# A nanobody against NifX: review of the interface

The nanobody covered a surface of the bacterial nitrogen fixation protein NifX that ran from a helix and its neighbouring strand to a second helix and a proline-rich turn. Much of this surface was nonpolar, with a lysine and an arginine offering charged partners.

Target sequence: MNTKITVEGDRSMNDAMKVAFATKDMEEINAHFGGAREFVVYNVSKEGFSLCEVIKTDTTGIEDDDKTDFRVRALRGVNIMYCESIGGTAAAKVIRAGIHPMKVNEPTLIEDILKSLVAMINSNPPPWIKRIIHMQTEHDIRQDRWAEGE

Starting nanobody: QVQLVESGGGLVQPGGSLRLSCAASGFNFSDYNMNWVRQPPGKGLEWVSDIFWFGSGATYADSVEGRFTIIRDNDKKMVYLQMTSLKTEDTAVYYCARGSNVLLFPDYLAGLKYEGQGTQVTVSS

The predicted pose of the binder on its target:
Amino acid sequence: MNTKITVEGDRSMNDAMKVAFATKDMEEINAHFGGAREFVVYNVSKEGFSLCEVIKTDTTGIEDDDKTDFRVRALRGVNIMYCESIGGTAAAKVIRAGIHPMKVNEPTLIEDILKSLVAMINSNPPPWIKRIIHMQTEHDIRQDRWAEGE
Amino acid sequence: QVQLVESGGGLVQPGGSLRLSCAASGFNFSDYNMNWVRQPPGKGLEWVSDIFWFGSGATYADSVEGRFTIIRDNDKKMVYLQMTSLKTEDTAVYYCARGSNVLLFPDYLAGLKYEGQGTQVTVSS
């Protein structure tokens, strides 16, 4: 069963993107996607980062072909997903769901990635990160104007 | 050892097309995002495009979006840049660069690894 844990004070920041990490210990990116039992999700923006939720992914009793779809659904709304490894078929499904998969090839702390993402957003991010942030800003502006004009 | 060999540059008129190639060796090519960067005459490096390690998911600088297409072939360990509707401001040495999958530097360009000599593209009438 998927279990989501929402932390008090983890409200969405303006222009935040959601970054998920496949983890066994809440500290390192150390789970492969296909076997991950836990994803920790952070809101990340130019102001900083904050814990958004912890997603527990128990695939007991789920068919092998369905396990990837189950995990992808659990990650809905995530913009970037870090893991230790991911197979090509699973990666294709993750991308089709609008999630940018990233893999690490050495022991990597979640906090180090978060600090680097904040610094990068404040400097010269690649265009696909700029687009994630730009789309969130446009969405928030439209929601505000829509609510005002109703 | 990592080797990136660019080719396919040349002299072309504005509005023309070129296809750049990058042959990669010395690393597990399919594990890395790949990039094109360029250096216009007398200027610093400028990021052009990237493509994900499994061949889908490509992004582009605003100045080239809609005109350039990045393609990779993991079996042949090749990256391509199909350029169309070329402009004089596209004149540059173009480099293929290996991206980092682990950590993003505050300046994305600073985190790229490039080893090749580059290939010259000149857009002139």

All structures and binding effects described here were computed, and none was measured. Residues are numbered sequentially along each chain, without an antibody numbering scheme. Each mutant was made from, and compared with, the best design up to that point, called the reference.

In the starting model, the binder's CDR2 aromatics Phe52, Trp53 and Phe54 lay over the region around target Ile86, Ile95 and Pro101. CDR3 reached from target Lys103 to the turn at Asn124 and Pro126. Binder Asp31 and Glu65 formed salt bridges with target Lys103 and Arg131, respectively.

## The CDR loops across the target face

What Phe105Tyr did to predicted binding was leave it about as it was. Either ring only grazed target Met120, so the added hydroxyl apparently had little to act on. The starting design remained the reference.

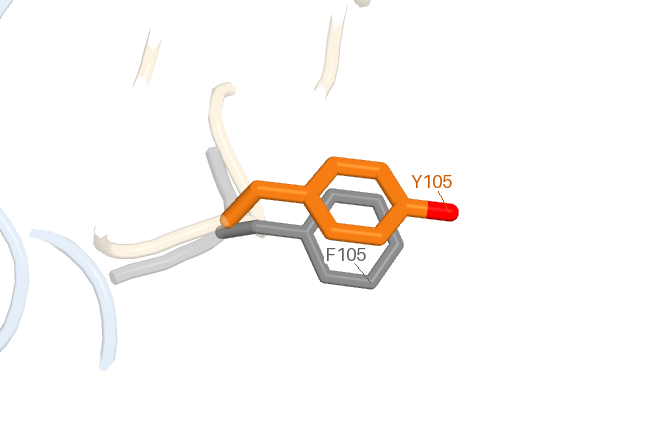
Phe105Tyr, with the old side chain gray and the new one orange; target residues, blue in the close-ups, are too distant to appear here. Only one of the repeated predictions is pictured each time, with dashes for its possible hydrogen bonds; the text goes by what most predictions agree on, which may be fewer bonds.

Trp53Tyr/Tyr108Met was a predicted regression from the reference. Binder Trp53 had rested against target Ile86 and Lys103, while binder Tyr108 lay on target Pro126 and shared a backbone hydrogen bond with Asn124. The mutant could not be placed reliably. Both mutations removed aromatic surface, and either could have been responsible.

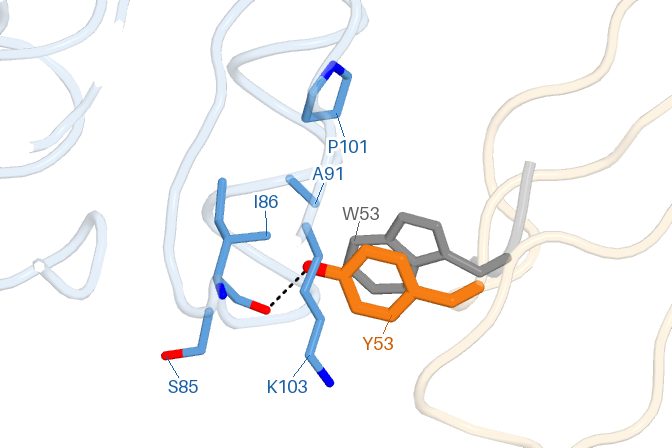
Trp53Tyr beside target Ile86, Ala91, Pro101 and Lys103.

Phe52Val/Tyr108Val left the nanobody a weaker binder in the prediction. Binder Phe52 had covered target Ile95, His100 and Pro101. A short, branched valine probably could not span that patch or replace the ring on target Pro126, though no dependable pose emerged to show which mattered.

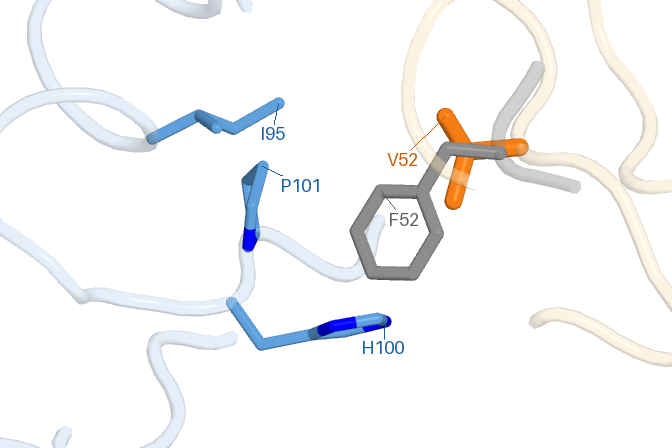
Phe52Val against target Ile95, His100 and Pro101.

For Ser100Val, the computed effect was inconsequential. The serine had only brushed target Met102, and the valine made no lasting contact, so the extra nonpolar surface seemed to find no partner. The mutation was not kept.

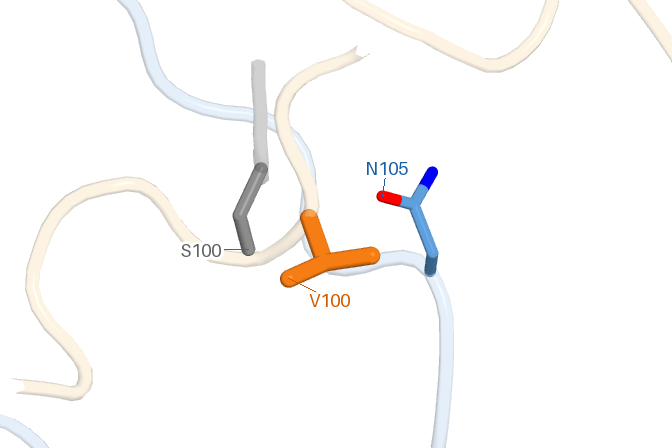
Ser100Val near target Asn105.

What Asp31Tyr/Phe52His did to modelled binding was weaken it. It removed the charge that paired with target Lys103 and put a smaller, more polar ring at the position facing target Ile95 and Pro101. Both were plausible costs, but the mutant's placement was too uncertain to examine.

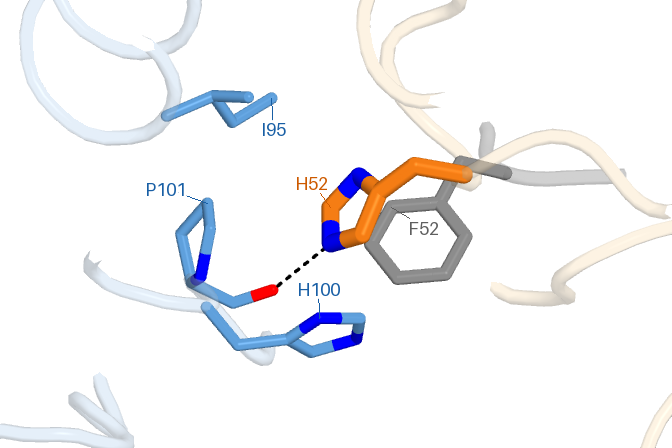
Phe52His with target Ile95, His100 and Pro101.

Asp31Lys/Leu103Ser was a step back from the reference in the prediction, and gave no trustworthy pose. Lysine at binder position 31 would be expected to repel target Lys103, which the aspartate had attracted. Binder Leu103 had only skimmed target Ser116, but its replacement could also have contributed.

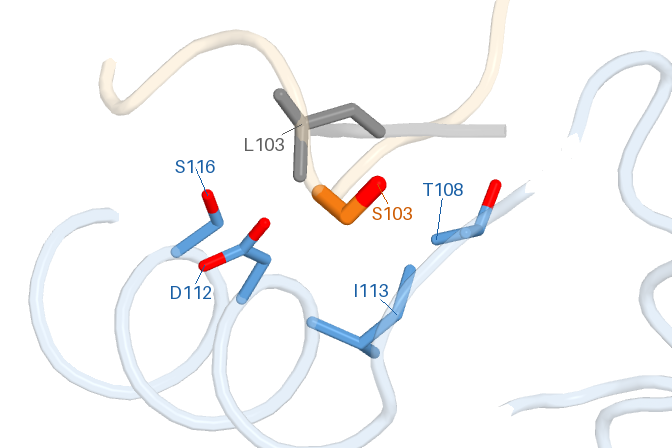
Leu103Ser near target Thr108, Asp112, Ile113 and Ser116.

## The proline-rich turn and the patch around target Ile95

Phe105Asn/Tyr108Trp left the nanobody a far stronger predicted binder and became the reference. Where the tyrosine had lain on target Pro126, binder Trp108 spread across target Met120, Pro125, Pro126 and Pro127 and hydrogen-bonded to the backbone of Asn124. An indole suits such a site, offering a broad face to proline rings and an NH to a carbonyl. Binder Asn105 made only glancing contact with target Ser116 and Met120.

Elsewhere in CDR3, the backbone of binder Val102 gained a hydrogen bond to target Tyr82, and binder Leu104 settled against target Thr108 and Asp112. Hydrogen bonds from binder Pro106 and Asp107 to target Ser123 and Asn124, respectively, were lost. The contacts suggested a role for the tryptophan, but the gain belonged to the pair of mutations.

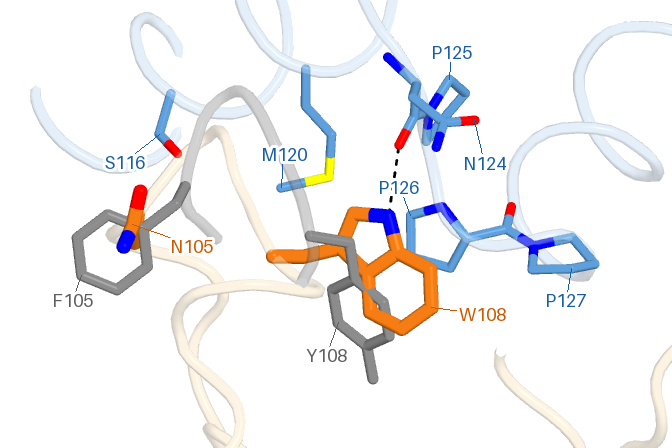
Phe105Asn/Tyr108Trp with target Ser116, Met120 and the stretch from Asn124 to Pro127.

The computed verdict on Phe52Trp/Phe54Val was detrimental. Binder Trp52 kept target His100 and Pro101 but exchanged Ile95 for Met102. Binder Phe54 had covered target Gly88, Ala91, Ala92 and Ile95, of which valine retained only Ala91. Neither position now packed against Ile95, a likely cost. Binder Leu104 and Pro106 also lost their packing on target Thr108 and Ser116, respectively.

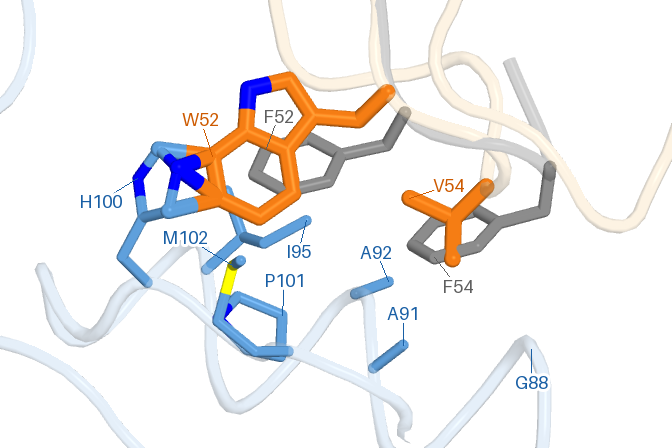
Phe52Trp/Phe54Val with target Gly88, Ala91, Ala92, Ile95 and His100 to Met102.

What Trp108Met did to predicted binding was weaken it greatly. With the indole gone from target Met120 and the prolines, no reliable pose remained. This single mutation showed how much the reference depended on binder Trp108. Methionine is hydrophobic too, so the flat ring, its hydrogen bond or both were probably what counted.

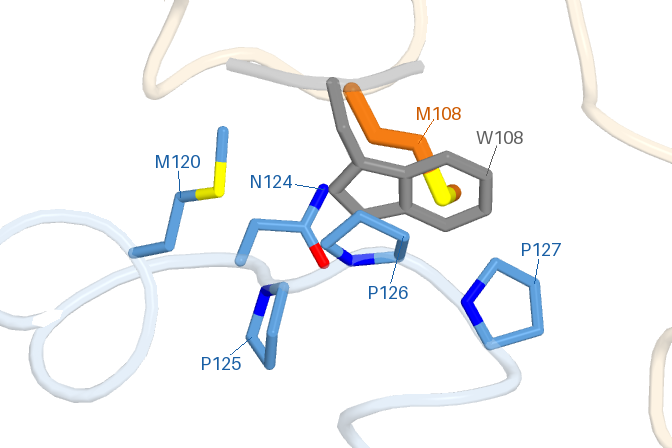
Trp108Met beside target Met120, Asn124, Pro125, Pro126 and Pro127.

## The central strand and its flanking helices

Leu104Phe brought essentially no predicted change from the reference and was not kept. The leucine had contacted target Thr108, Asp112 and Ile113, with a backbone hydrogen bond to Ser116, whereas phenylalanine merely grazed Ser116. Binder Val102 lost its bond to target Tyr82, and binder Leu103 lost contacts with target Met102 and Ser116. In exchange, Val102 reached target Thr108, and binder Pro106 and Asp107 hydrogen-bonded to target Asn124. The loop seemed to have found a comparable arrangement.

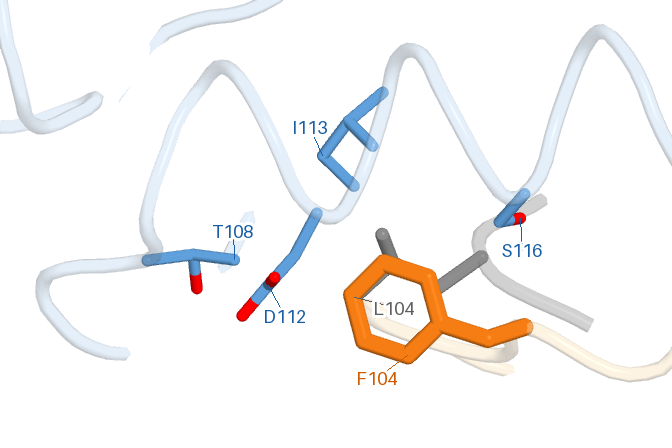
Leu104Phe, with the old binder laid onto the new pose, near target Thr108, Asp112, Ile113 and Ser116.

Phe52Asn/Asn105Pro left the nanobody a far weaker binder in the model. Binder Asn52 scarcely reached target Ile95, giving up the ring's packing, while binder Pro105 stayed as peripheral as the asparagine before it. The pose shifted, and CDR3 lost contacts with target Tyr82, Met102 and Ser116. New ones from binder Asp31, Trp53 and Val102 to target Asn105, Met102 and Thr108, respectively, evidently did not compensate.

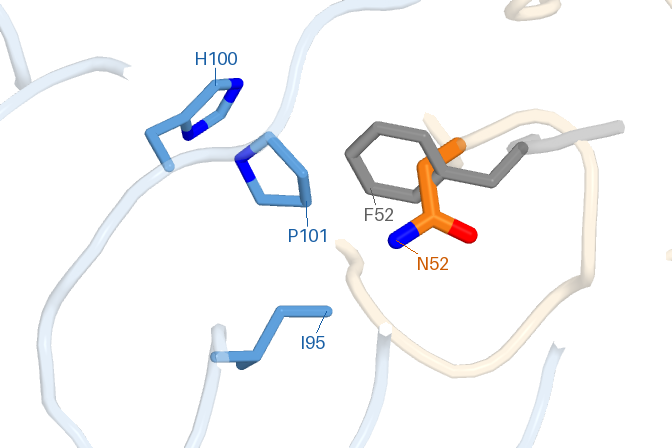
Phe52Asn facing target Ile95, His100 and Pro101.

For Val102Thr, the computed verdict was beneficial, and this mutant became the reference. Like valine, the threonine sat against target Val104 and bonded through its backbone to target Tyr82. It offered a similar branched shape with a hydroxyl in place of a methyl, but the unchanged contacts did not explain the gain.

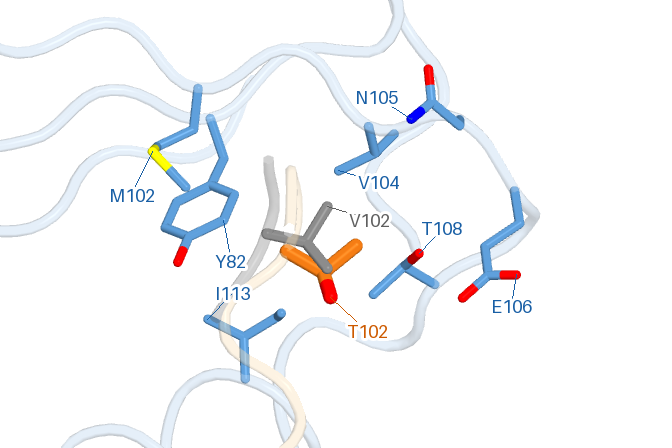
Val102Thr among target residues including Tyr82, Met102, Val104 and Thr108.

## The aromatic contacts and the rim

What Pro106Tyr/Trp108Ile did to predicted binding was weaken it severely, leaving no credible pose. Binder Pro106 had lain against target Ala119 and Met120, and may also have stiffened the loop. Isoleucine at binder position 108 lacked both the ring and the hydrogen-bond donor used at the turn. The result agreed with Trp108Met, although the proline's share was unresolved.

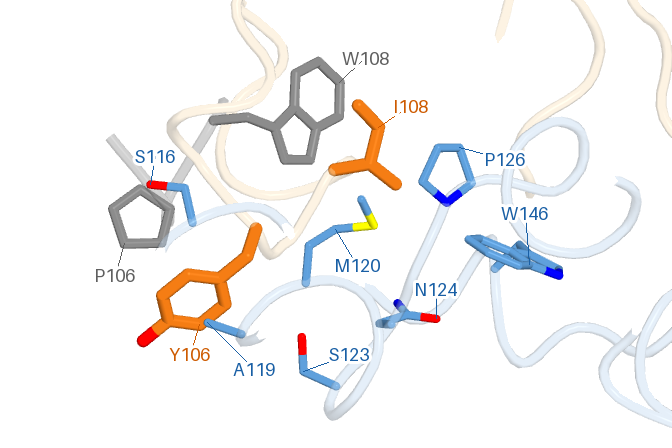
Pro106Tyr/Trp108Ile near target Ala119, Met120, Ser123, Asn124 and Pro126.

Phe52Asn/Leu109Gln was a large predicted regression and could not be positioned with confidence. Binder Leu109 had made no persistent target contact, so suspicion fell on losing the ring over target Ile95, His100 and Pro101. An indirect effect of the glutamine remained possible.

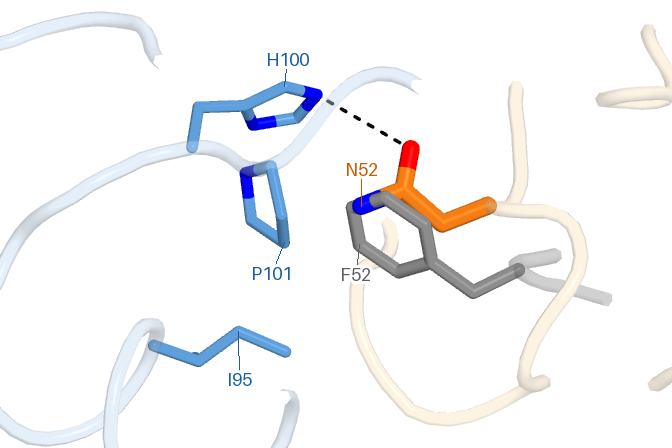
Phe52Asn alongside target Ile95, His100 and Pro101.

Phe52Asn alone left the nanobody a far weaker predicted binder. The small polar amide kept no stable contact with the patch that phenylalanine had covered. This mutation was therefore enough for a large loss, and probably explained much of the decline in both double mutants that contained it.

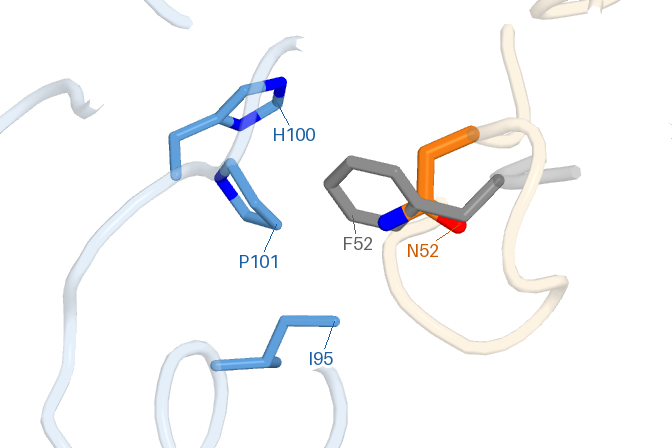
Phe52Asn with target Ile95, His100 and Pro101.

The computed verdict on Asn28Thr/Ala58Thr was detrimental. Neither binder position made steady contact with the target before or after mutation, so the contacts offered no explanation.

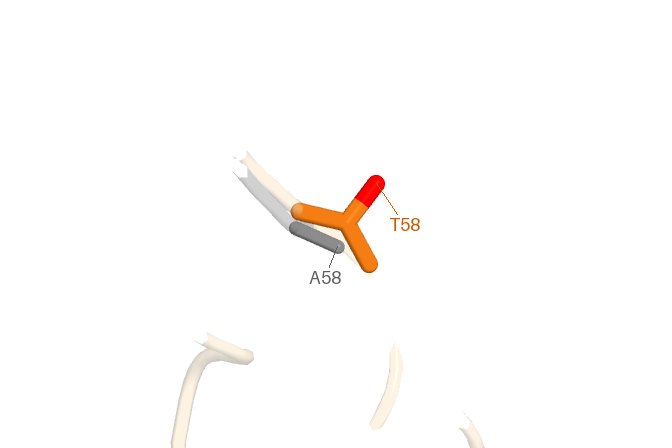
Ala58Thr, with no target residue near enough to be drawn.

## The whole interface

The best design carried Val102Thr/Phe105Asn/Tyr108Trp. It was predicted to bind far better than the start, and its interface was modelled with moderate confidence.

Final nanobody: QVQLVESGGGLVQPGGSLRLSCAASGFNFSDYNMNWVRQPPGKGLEWVSDIFWFGSGATYADSVEGRFTIIRDNDKKMVYLQMTSLKTEDTAVYYCARGSNTLLNPDWLAGLKYEGQGTQVTVSS

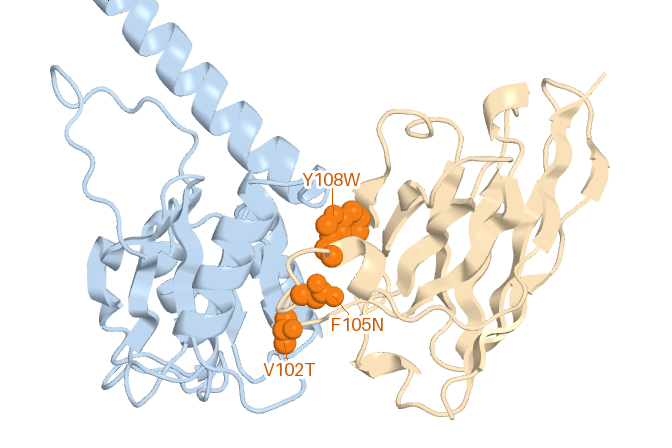
The final complex, with the target pale blue, the binder pale orange and the side chains that differ from the start as orange spheres.

The predictions favored aromatic anchors on separate patches of NifX: binder Trp108 on target Met120 and the proline-rich turn, and binder Phe52 on target Ile95, His100 and Pro101. Every mutant with a nonaromatic residue at 108 fared worse, as did every mutant that replaced Phe52, although only Trp108Met and Phe52Asn were tested alone.

Around these anchors, the predictions preferred threonine to valine at binder position 102. The favored design also kept binder Trp53 and Phe54 for packing, Leu103 and Pro106 against target Met120, Asp31 opposite target Lys103, and Asp62 and Glu65 opposite target Arg131. Support for those came only from contacts or paired mutations. Binder positions 100, 104 and 105 tolerated some change, but extra bulk there brought no predicted benefit. The changes to avoid were shrinking the anchors, making position 52 polar and, more tentatively, removing the negative charge facing target Lys103.